# Reshaping a minibinder against an EVE domain

The binder covered a loop-rich surface of an EVE domain-containing protein from Alphaproteobacteria. Acidic residues and tryptophans lined one side of this patch, while arginines and lysines were spread across the rest. All structures and binding effects described here were computed, and none were measured.

Target sequence: MAKWLVKSEPNVWSWDDQVKKGTESWDGVRSAQALNNMREMKAGDSVFFYHSNKGLEIVGICSVAKEFYDDPGDPKSGLVDLKTERPLPRPVTLKEIKADGRFDDLALVRQSRLSVMPVTDEHWDALMTMAETNEG

Starting binder, 68 residues: QEPAYLRLLKEKKIRNIHDITFDDQERFGFSAADLREFRDELLHEGEEGNELTEEEREYFERRIRELQ

Predicted structure:
Amino acid sequence: MAKWLVKSEPNVWSWDDQVKKGTESWDGVRSAQALNNMREMKAGDSVFFYHSNKGLEIVGICSVAKEFYDDPGDPKSGLVDLKTERPLPRPVTLKEIKADGRFDDLALVRQSRLSVMPVTDEHWDALMTMAETNEG
Amino acid sequence: QEPAYLRLLKEKKIRNIHDITFDDQERFGFSAADLREFRDELLHEGEEGNELTEEEREYFERRIRELQ
Repeated sequence: MAKWLVKSEPNVWSWDDQVKKGTESWDGVRSAQALNNMREMKAGDSVFFYHSNKGLEIVGICSVAKEFYDDPGDPKSGLVDLKTERPLPRPVTLKEIKADGRFDDLALVRQSRLSVMPVTDEHWDALMTMAETNEG
Repeated sequence: QEPAYLRLLKEKKIRNIHDITFDDQERFGFSAADLREFRDELLHEGEEGNELTEEEREYFERRIRELQ
């Protein structure tokens, strides 16, 4: 199964909101690259939930519950449904990801303005290991 | 006071500042001051500076001038 990361402004839609909702229709994505990434998602794929702007950290894991479908209110856009799975054992910050050096090819590091991106299995496993290890 | 771009994000349920379009800004009624504030936020979102696209630079320059 493929792995992904999505960004969300916590003042608009936080991890706490996602947990409370359970499964959310992931709308509002408008960049062509981000939409193309969403079109590649398959049901059951794992998705990191990242707090953008003031958070700057991965906080939880979702799964793809419904694959890409057209947004009836916006024909230029589309949706996937993201189901809450679990929080990370601890947040993993953008600062520590950048300092690590293993993630220089991850779009989270290279494309700060991209809101939906693929994560390789190697990167995913490394990020999970960081989340499962106490930070100093 | 809450910035106009943040009010726009909440009202339209746009999850990322980088998904705000020019049309969103115009329909929401950004003033010249709102445009300057939003441009500055785009440039400084996160800890490292971002770059505006050429289209974004031209848009902000033109609209700010038009609305002054």

The binder's first helix and the following loop lay along target residues E9 to W13 and E24 to R30. A later loop, around binder positions 45 to 51, reached the target's N53, K95, K98 and R113. Each mutant was compared with the reference, the best design up to that point.

## Mutant 1

I14->V + L52->W was predicted to weaken binding. The smaller valine still rested against target R30, but W52 found no steady partner where leucine had grazed target R113. Elsewhere, binder E41 gained polar contacts, while K13 lost its salt bridge to target E24 and H18 its hydrogen bond to target R113. Either substitution could have caused these shifts, and the starting design remained the reference.

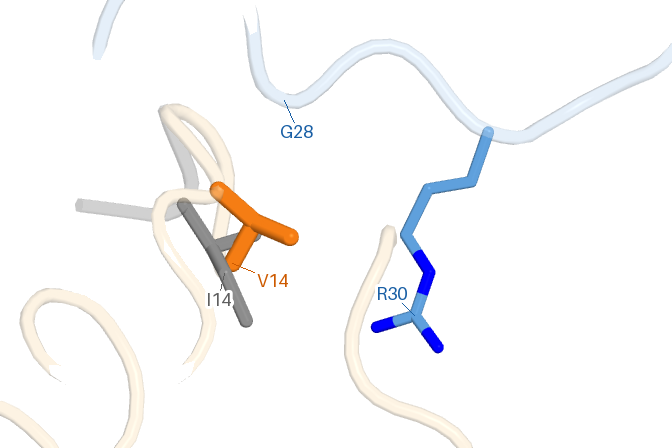
I14->V beside target G28 and R30, with the old side chain gray, the new one orange and target residues blue. Dashes in these pictures mark polar contacts in a single prediction; the text goes by what most predictions agree on, which may be fewer bonds.

## Mutant 2

R15->L + N50->S ranked lower. In the loop after the first helix, binder R15 had formed salt bridges with target E24 and D27 and hydrogen bonds to the nearby backbone. Leucine gave these up, retaining the backbone hydrogen bond to target E9 and packing against W26. Since S50 preserved the hydrogen bond to target S112, the likelier cost was at position 15, where leucine offered little in exchange.

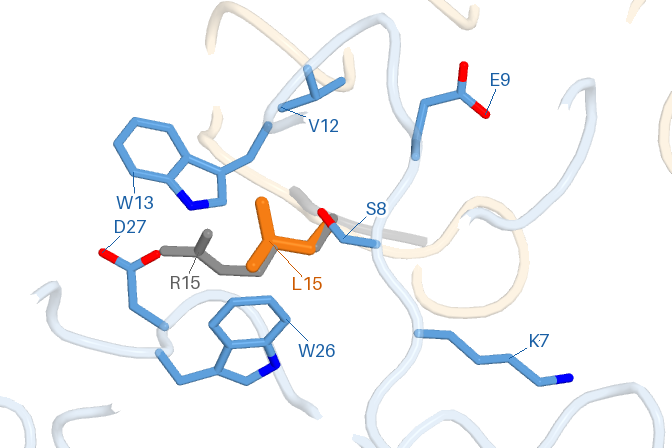
R15->L among target residues including E9, W13, W26 and D27.

## Mutant 3

With L52->D + E56->Q, the binder was far less likely to bind, by the model. No reliable complex emerged, so only the old contacts offered clues. E56, in the binder's fourth helix, had paired with target R113, and neutral glutamine could not supply that charge. Aspartate at 52 also added charge to an already acidic loop.

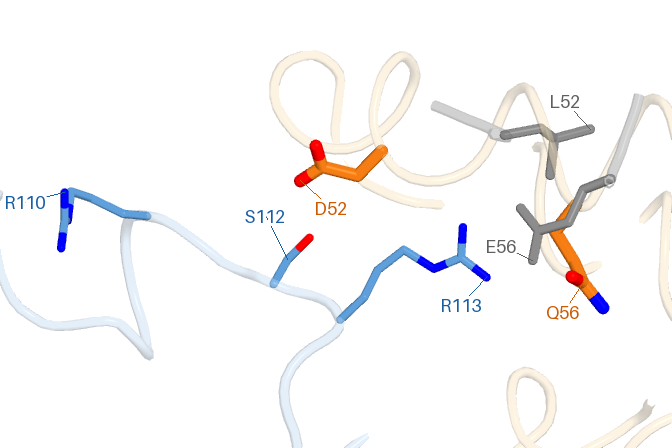
L52->D + E56->Q laid onto the earlier pose, near target R110, S112 and R113.

## Mutant 4

E37->Y + E45->F was predicted to be severely damaging, and the binder's placement became uncertain. E37, in the third helix, had no regular target contact, whereas loop residue E45 had hydrogen-bonded to the backbone of target N53. Phenylalanine's side chain could not make that bond, a plausible cost, although the tyrosine may also have mattered.

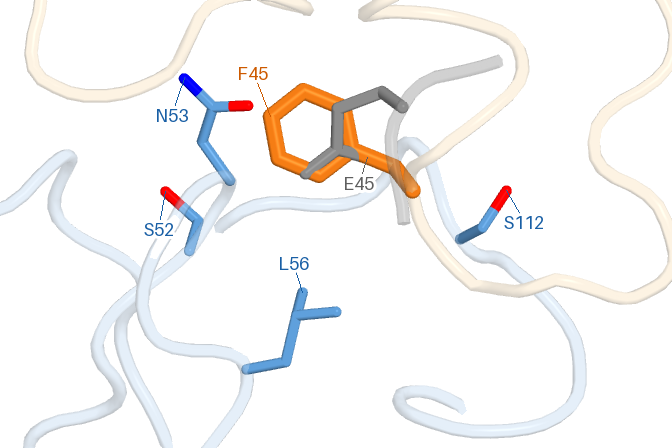
E45->F near target S52, N53, L56 and S112.

## Mutant 5

The modelled interaction got much weaker with D24->N + E45->Q + E51->P. Both amides removed a negative charge, including the one through which D24, in the binder's second helix, paired with target R30. Binder E51 had used its backbone to hydrogen-bond with target R113, and proline, rigid and lacking a backbone NH, might have disturbed that arrangement. Without a trustworthy pose, these explanations remained tentative.

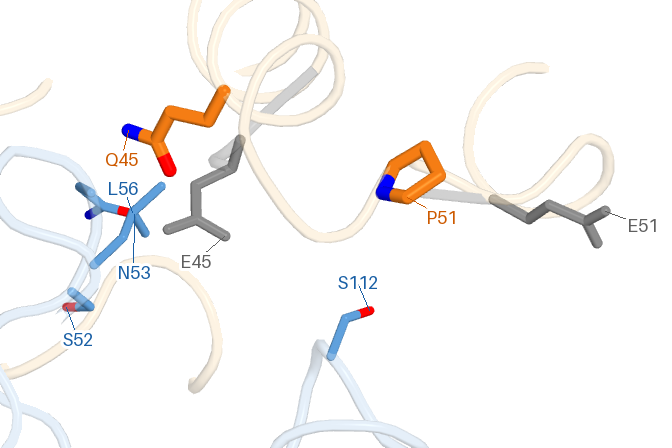
E45->Q + E51->P near target S52, N53, L56 and S112.

## Mutant 6

L9->R + D19->N + D24->E ranked far lower and yielded no dependable structure of the complex. Binder L9 had made a hydrophobic contact with target V12, a role poorly suited to charged arginine. The other substitutions looked conservative, but both altered residues holding target R30, and D19 had bonded directly to its backbone.

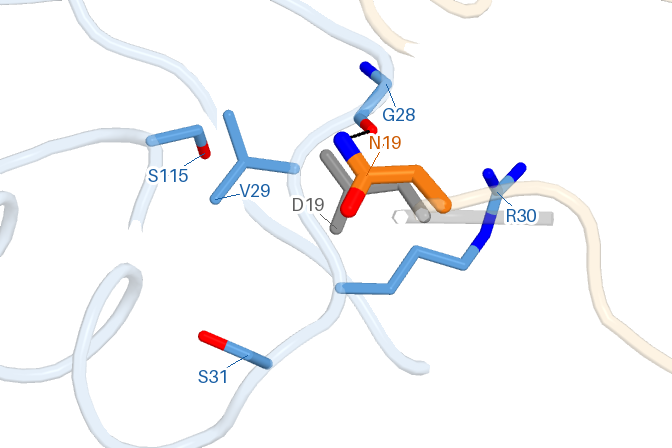
D19->N beside target V29, R30, S31 and S115.

## Mutant 7

L6->D + K13->N was predicted to be tolerated, ranking about level with the reference. In the first helix, D6 traded packing on target N11 for an unfavorable approach to the like-charged E9. N13 replaced lysine's contacts with target W13 and E24 by a hydrogen bond to D27. New hydrogen bonds from binder I17 to target E9 and binder D19 to target S115 may have offset the losses. Neither substitution was kept.

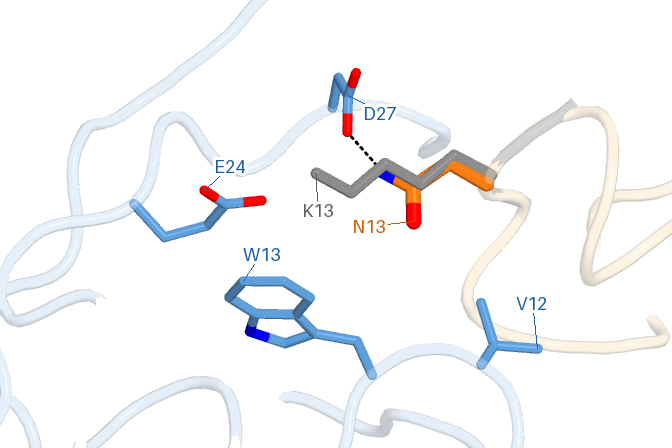
K13->N with target V12, W13, E24 and D27.

## Mutant 8

For R15->E + N16->E + E47->I, the prediction was a large weakening of binding. The model could not place this mutant convincingly. Reversing the charge at binder position 15 would set a carboxylate near target E24 and D27, making repulsion a reasonable suspect. The side chains that had touched target S115 and K95 were replaced too.

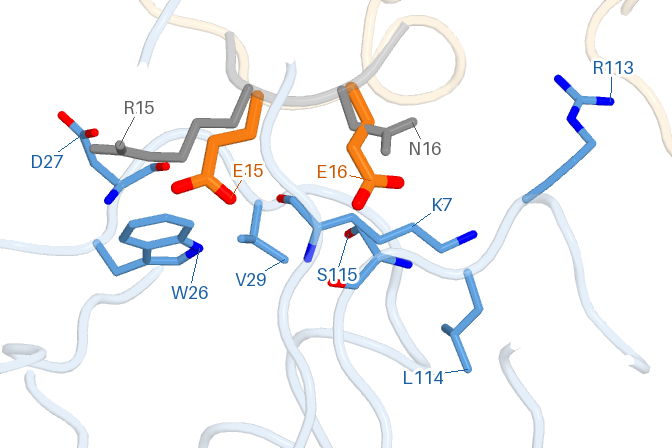
R15->E + N16->E laid onto the earlier pose, near target W26, D27, R113 and S115.

## Mutant 9

E48->N + L52->D left the binder much less likely to bind, by the model, with no settled binding mode. Asparagine could not reproduce the salt bridge from binder E48 to target K98. L52->D had also accompanied a steep fall in mutant 3, hinting that this leucine mattered despite its marginal target contact, perhaps by shaping the binder's loop.

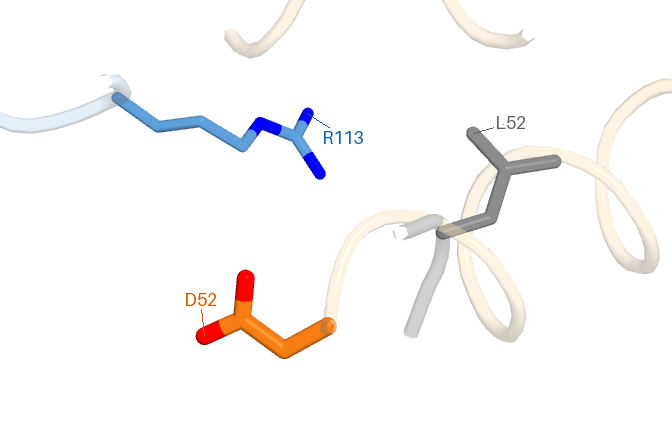
L52->D laid onto the earlier pose, beside target R113.

## Mutant 10

L6->M + K13->R + E48->D was predicted to strengthen binding. Flexible M6 packed against target E9 as well as N11. R13 gave up packing on target W13 but formed salt bridges with both E24 and D27, a span suited to arginine's broad guanidinium group. The shorter D48 kept the salt bridge to target K98, and binder D19 gained a hydrogen bond to target S115 while losing one to R30. The individual contributions were not separated, and all three substitutions entered the new reference.

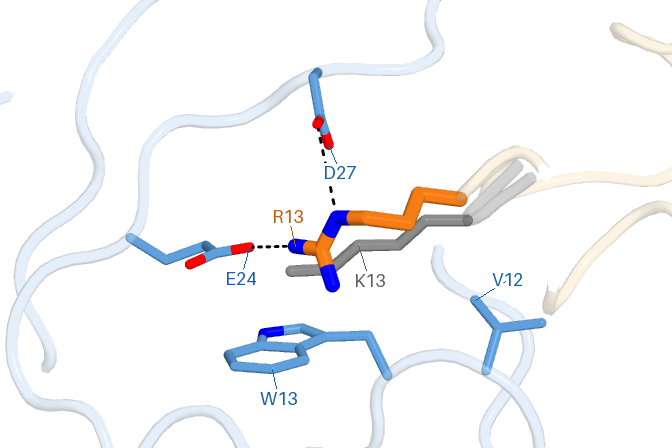
K13->R with target V12, W13, E24 and D27.

## Mutant 11

R15->F + L42->V ranked higher. Phenylalanine surrendered arginine's salt bridges but packed against target S8, V12, W13 and W26, keeping the backbone hydrogen bond to E9. Its ring seemed to fill this partly aromatic pocket more fully than leucine had, and binder R13 now served both nearby acids. V42, in the third helix, only brushed target R113, as L42 had, while binder E41 gained a hydrogen bond to target N53. The contacts pointed to F15 without proving it responsible, and this mutant became the reference.

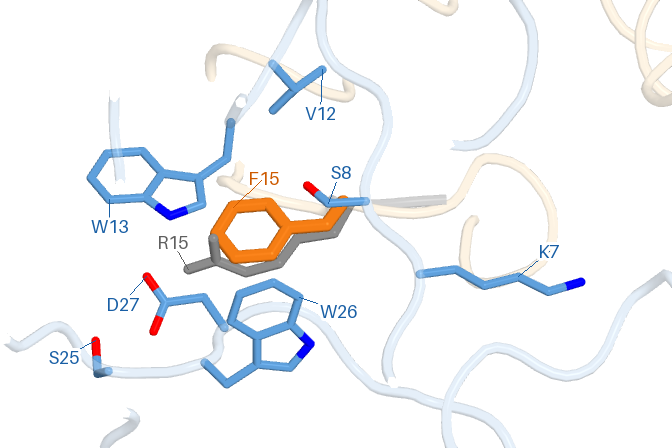
R15->F among target residues including S8, V12, W13 and W26.

## Mutant 12

Predicted binding weakened sharply with D24->E + G46->M. The longer binder glutamate still paired with target R30, and M46 packed on target R113, where glycine had merely skirted target L56. Binder E41 lost its bond to target N53, and N50 its packing on R113. These modest changes hardly explained so large a drop, though the loop may have needed glycine's backbone freedom.

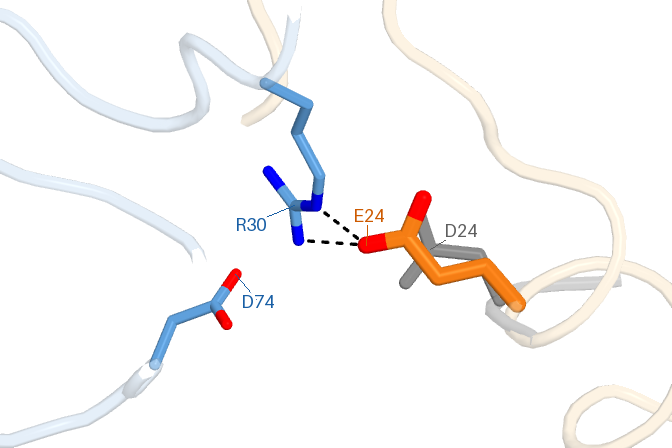
D24->E near target R30 and D74.

## Mutant 13

E47->N + N50->A + E56->Q was predicted to be highly damaging. Binder residue 47 exchanged its salt bridge with target K98 for contacts with N53, while binder E45 lost its bond to that residue's backbone. A50 could not hydrogen-bond to target S112, and Q56 reduced the salt bridge with target R113 to a hydrogen bond. New packing elsewhere apparently did not make up for the lost polar anchors.

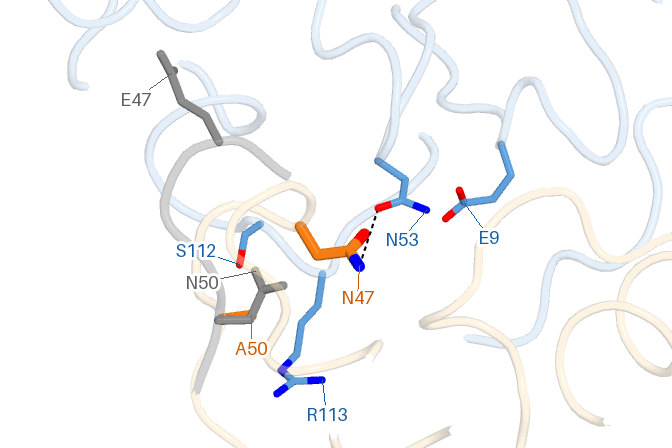
E47->N + N50->A near target E9, N53, S112 and R113, with the old binder laid onto the new pose.

## Mutant 14

L9->Y + R13->K + E45->K ranked well below the reference, and no credible pose was found. Tyrosine added bulk where binder L9 met target V12, and lysine at 13 had earlier paired with target E24 but not D27. K45 replaced the acid bonded to the backbone of target N53 with a positive charge. Any of these could have contributed.

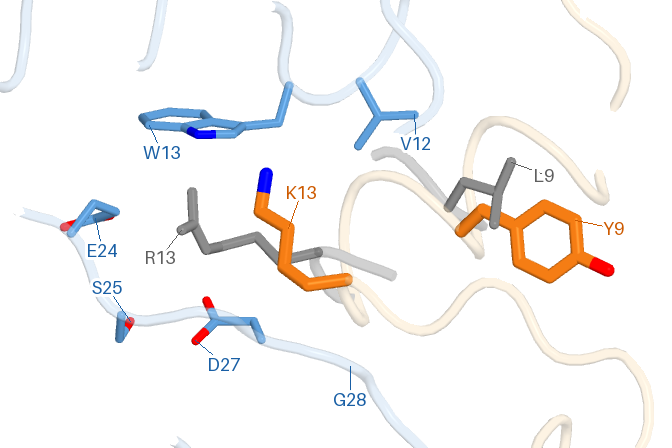
R13->K + L9->Y laid onto the earlier pose, near target V12, W13, E24 and D27.

## Mutant 15

I14->V + F15->W made the modelled interaction weaker. Tryptophan retained phenylalanine's contacts and also reached target E24, but V14 slipped from packing on target R30 to glancing contact, and binder M6 left target E9. Because I14->V was also present in mutant 1, the decline could not be assigned simply to an oversized ring.

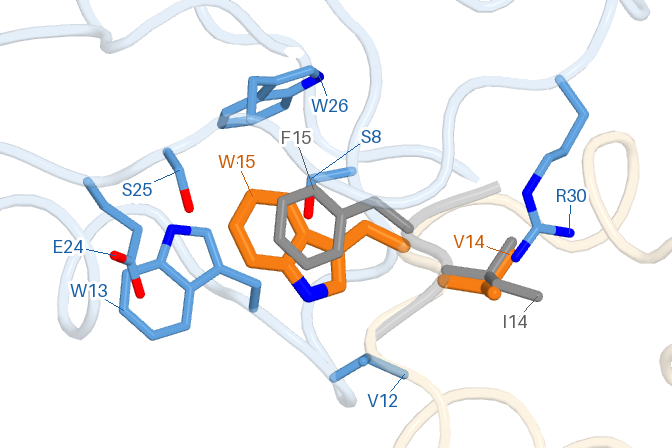
F15->W + I14->V with target residues including V12, W13, W26 and R30.

## Mutant 16

By the model, F15->D + N16->D + D19->N was far less likely to bind, and its position on the target was unresolved. Aspartate at 15 put a small, charged group in place of the ring between the target's tryptophans, and D16 added another acid beside it. N19 probably also altered the hydrogen bonding that binder D19 had supplied to target R30, S31 and S115.

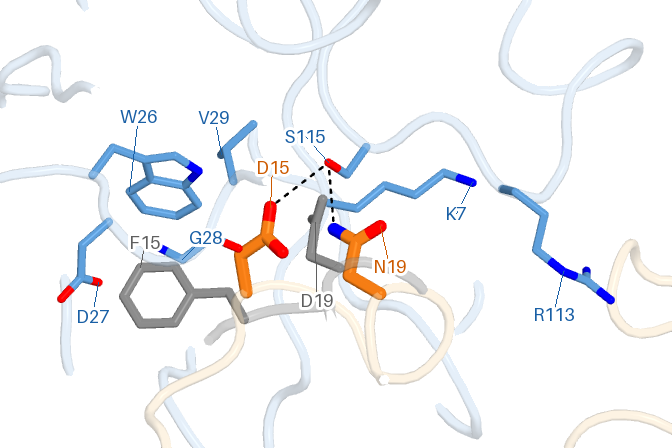
F15->D + D19->N laid onto the earlier pose, near target W26, D27, V29 and S115.

## Mutant 17

A large loss of predicted binding followed D19->E + E56->Y. Binder E19 remained well connected to target R30, S31 and S115, but Y56 abandoned the salt bridge with R113 and made no lasting contact. Binder H18 lost its hydrogen bond to R113, E47 lost its pairing with target K98, and E45 came close to the like-charged target E9. The looser hold on R113 seemed the likelier cause.

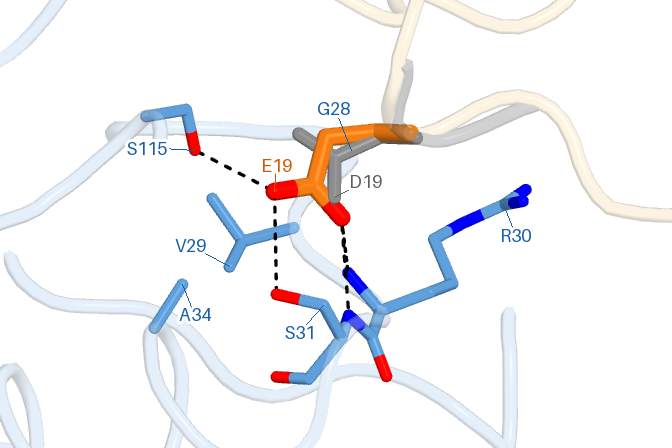
D19->E beside target V29, R30, S31 and S115.

## Mutant 18

R13->K + D24->N ranked much lower, with no well-defined complex. Lysine kept the charge facing target E24 and D27, though it might not span both, while asparagine removed the charge facing target R30. K13 had been compatible with the starting pose, which cast suspicion on N24, but arginine at 13 may have become more important once R15 was gone.

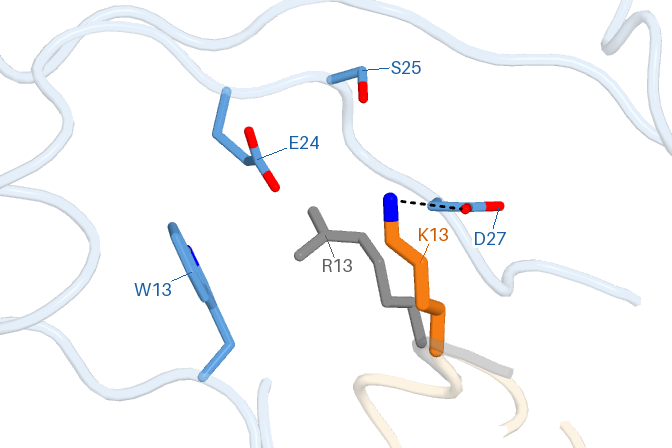
R13->K laid onto the earlier pose, near target W13, E24, S25 and D27.

## What this target wants from a binder

The best design was mutant 11, carrying L6->M + K13->R + R15->F + L42->V + E48->D. It ranked far higher than the start, and its interface was predicted with confidence.

Final sequence: QEPAYMRLLKEKRIFNIHDITFDDQERFGFSAADLREFRDEVLHEGEDGNELTEEEREYFERRIRELQ

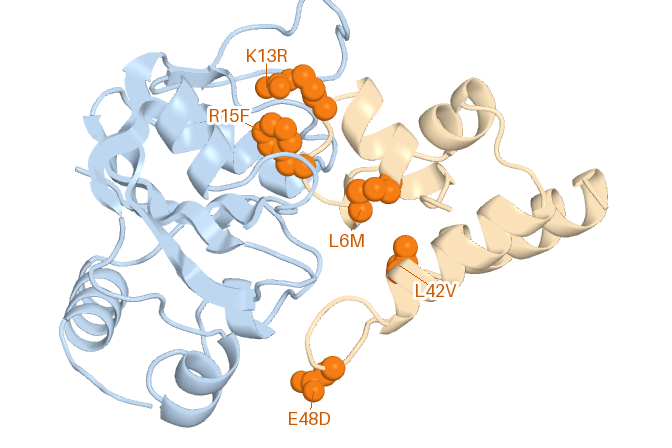
The final complex, with the target pale blue, the binder pale orange and side chains that differ from the start as orange spheres.

The predictions favored phenylalanine at binder position 15, against target V12, W13 and W26, together with arginine at 13 to bridge target E24 and D27. Nonpolar M6, L9 and I14 supplied the surrounding packing. On the basic side, they favored acids: binder D24 for target R30, E47 and D48 for K98, and E56 for R113. Binder D19, H18, E45 and N50 provided hydrogen bonds to target R30, R113, N53 and S112, respectively.

Designs fared poorly in the model when they placed an acid at 15, shortened I14, removed the charge at 56, or replaced D19, D24, E45, G46 or L52, even with a similar residue. Because every mutant combined substitutions, these preferences were inferences about individual positions. Overall, the predictions favored filling the aromatic pocket while keeping the salt bridges around it intact.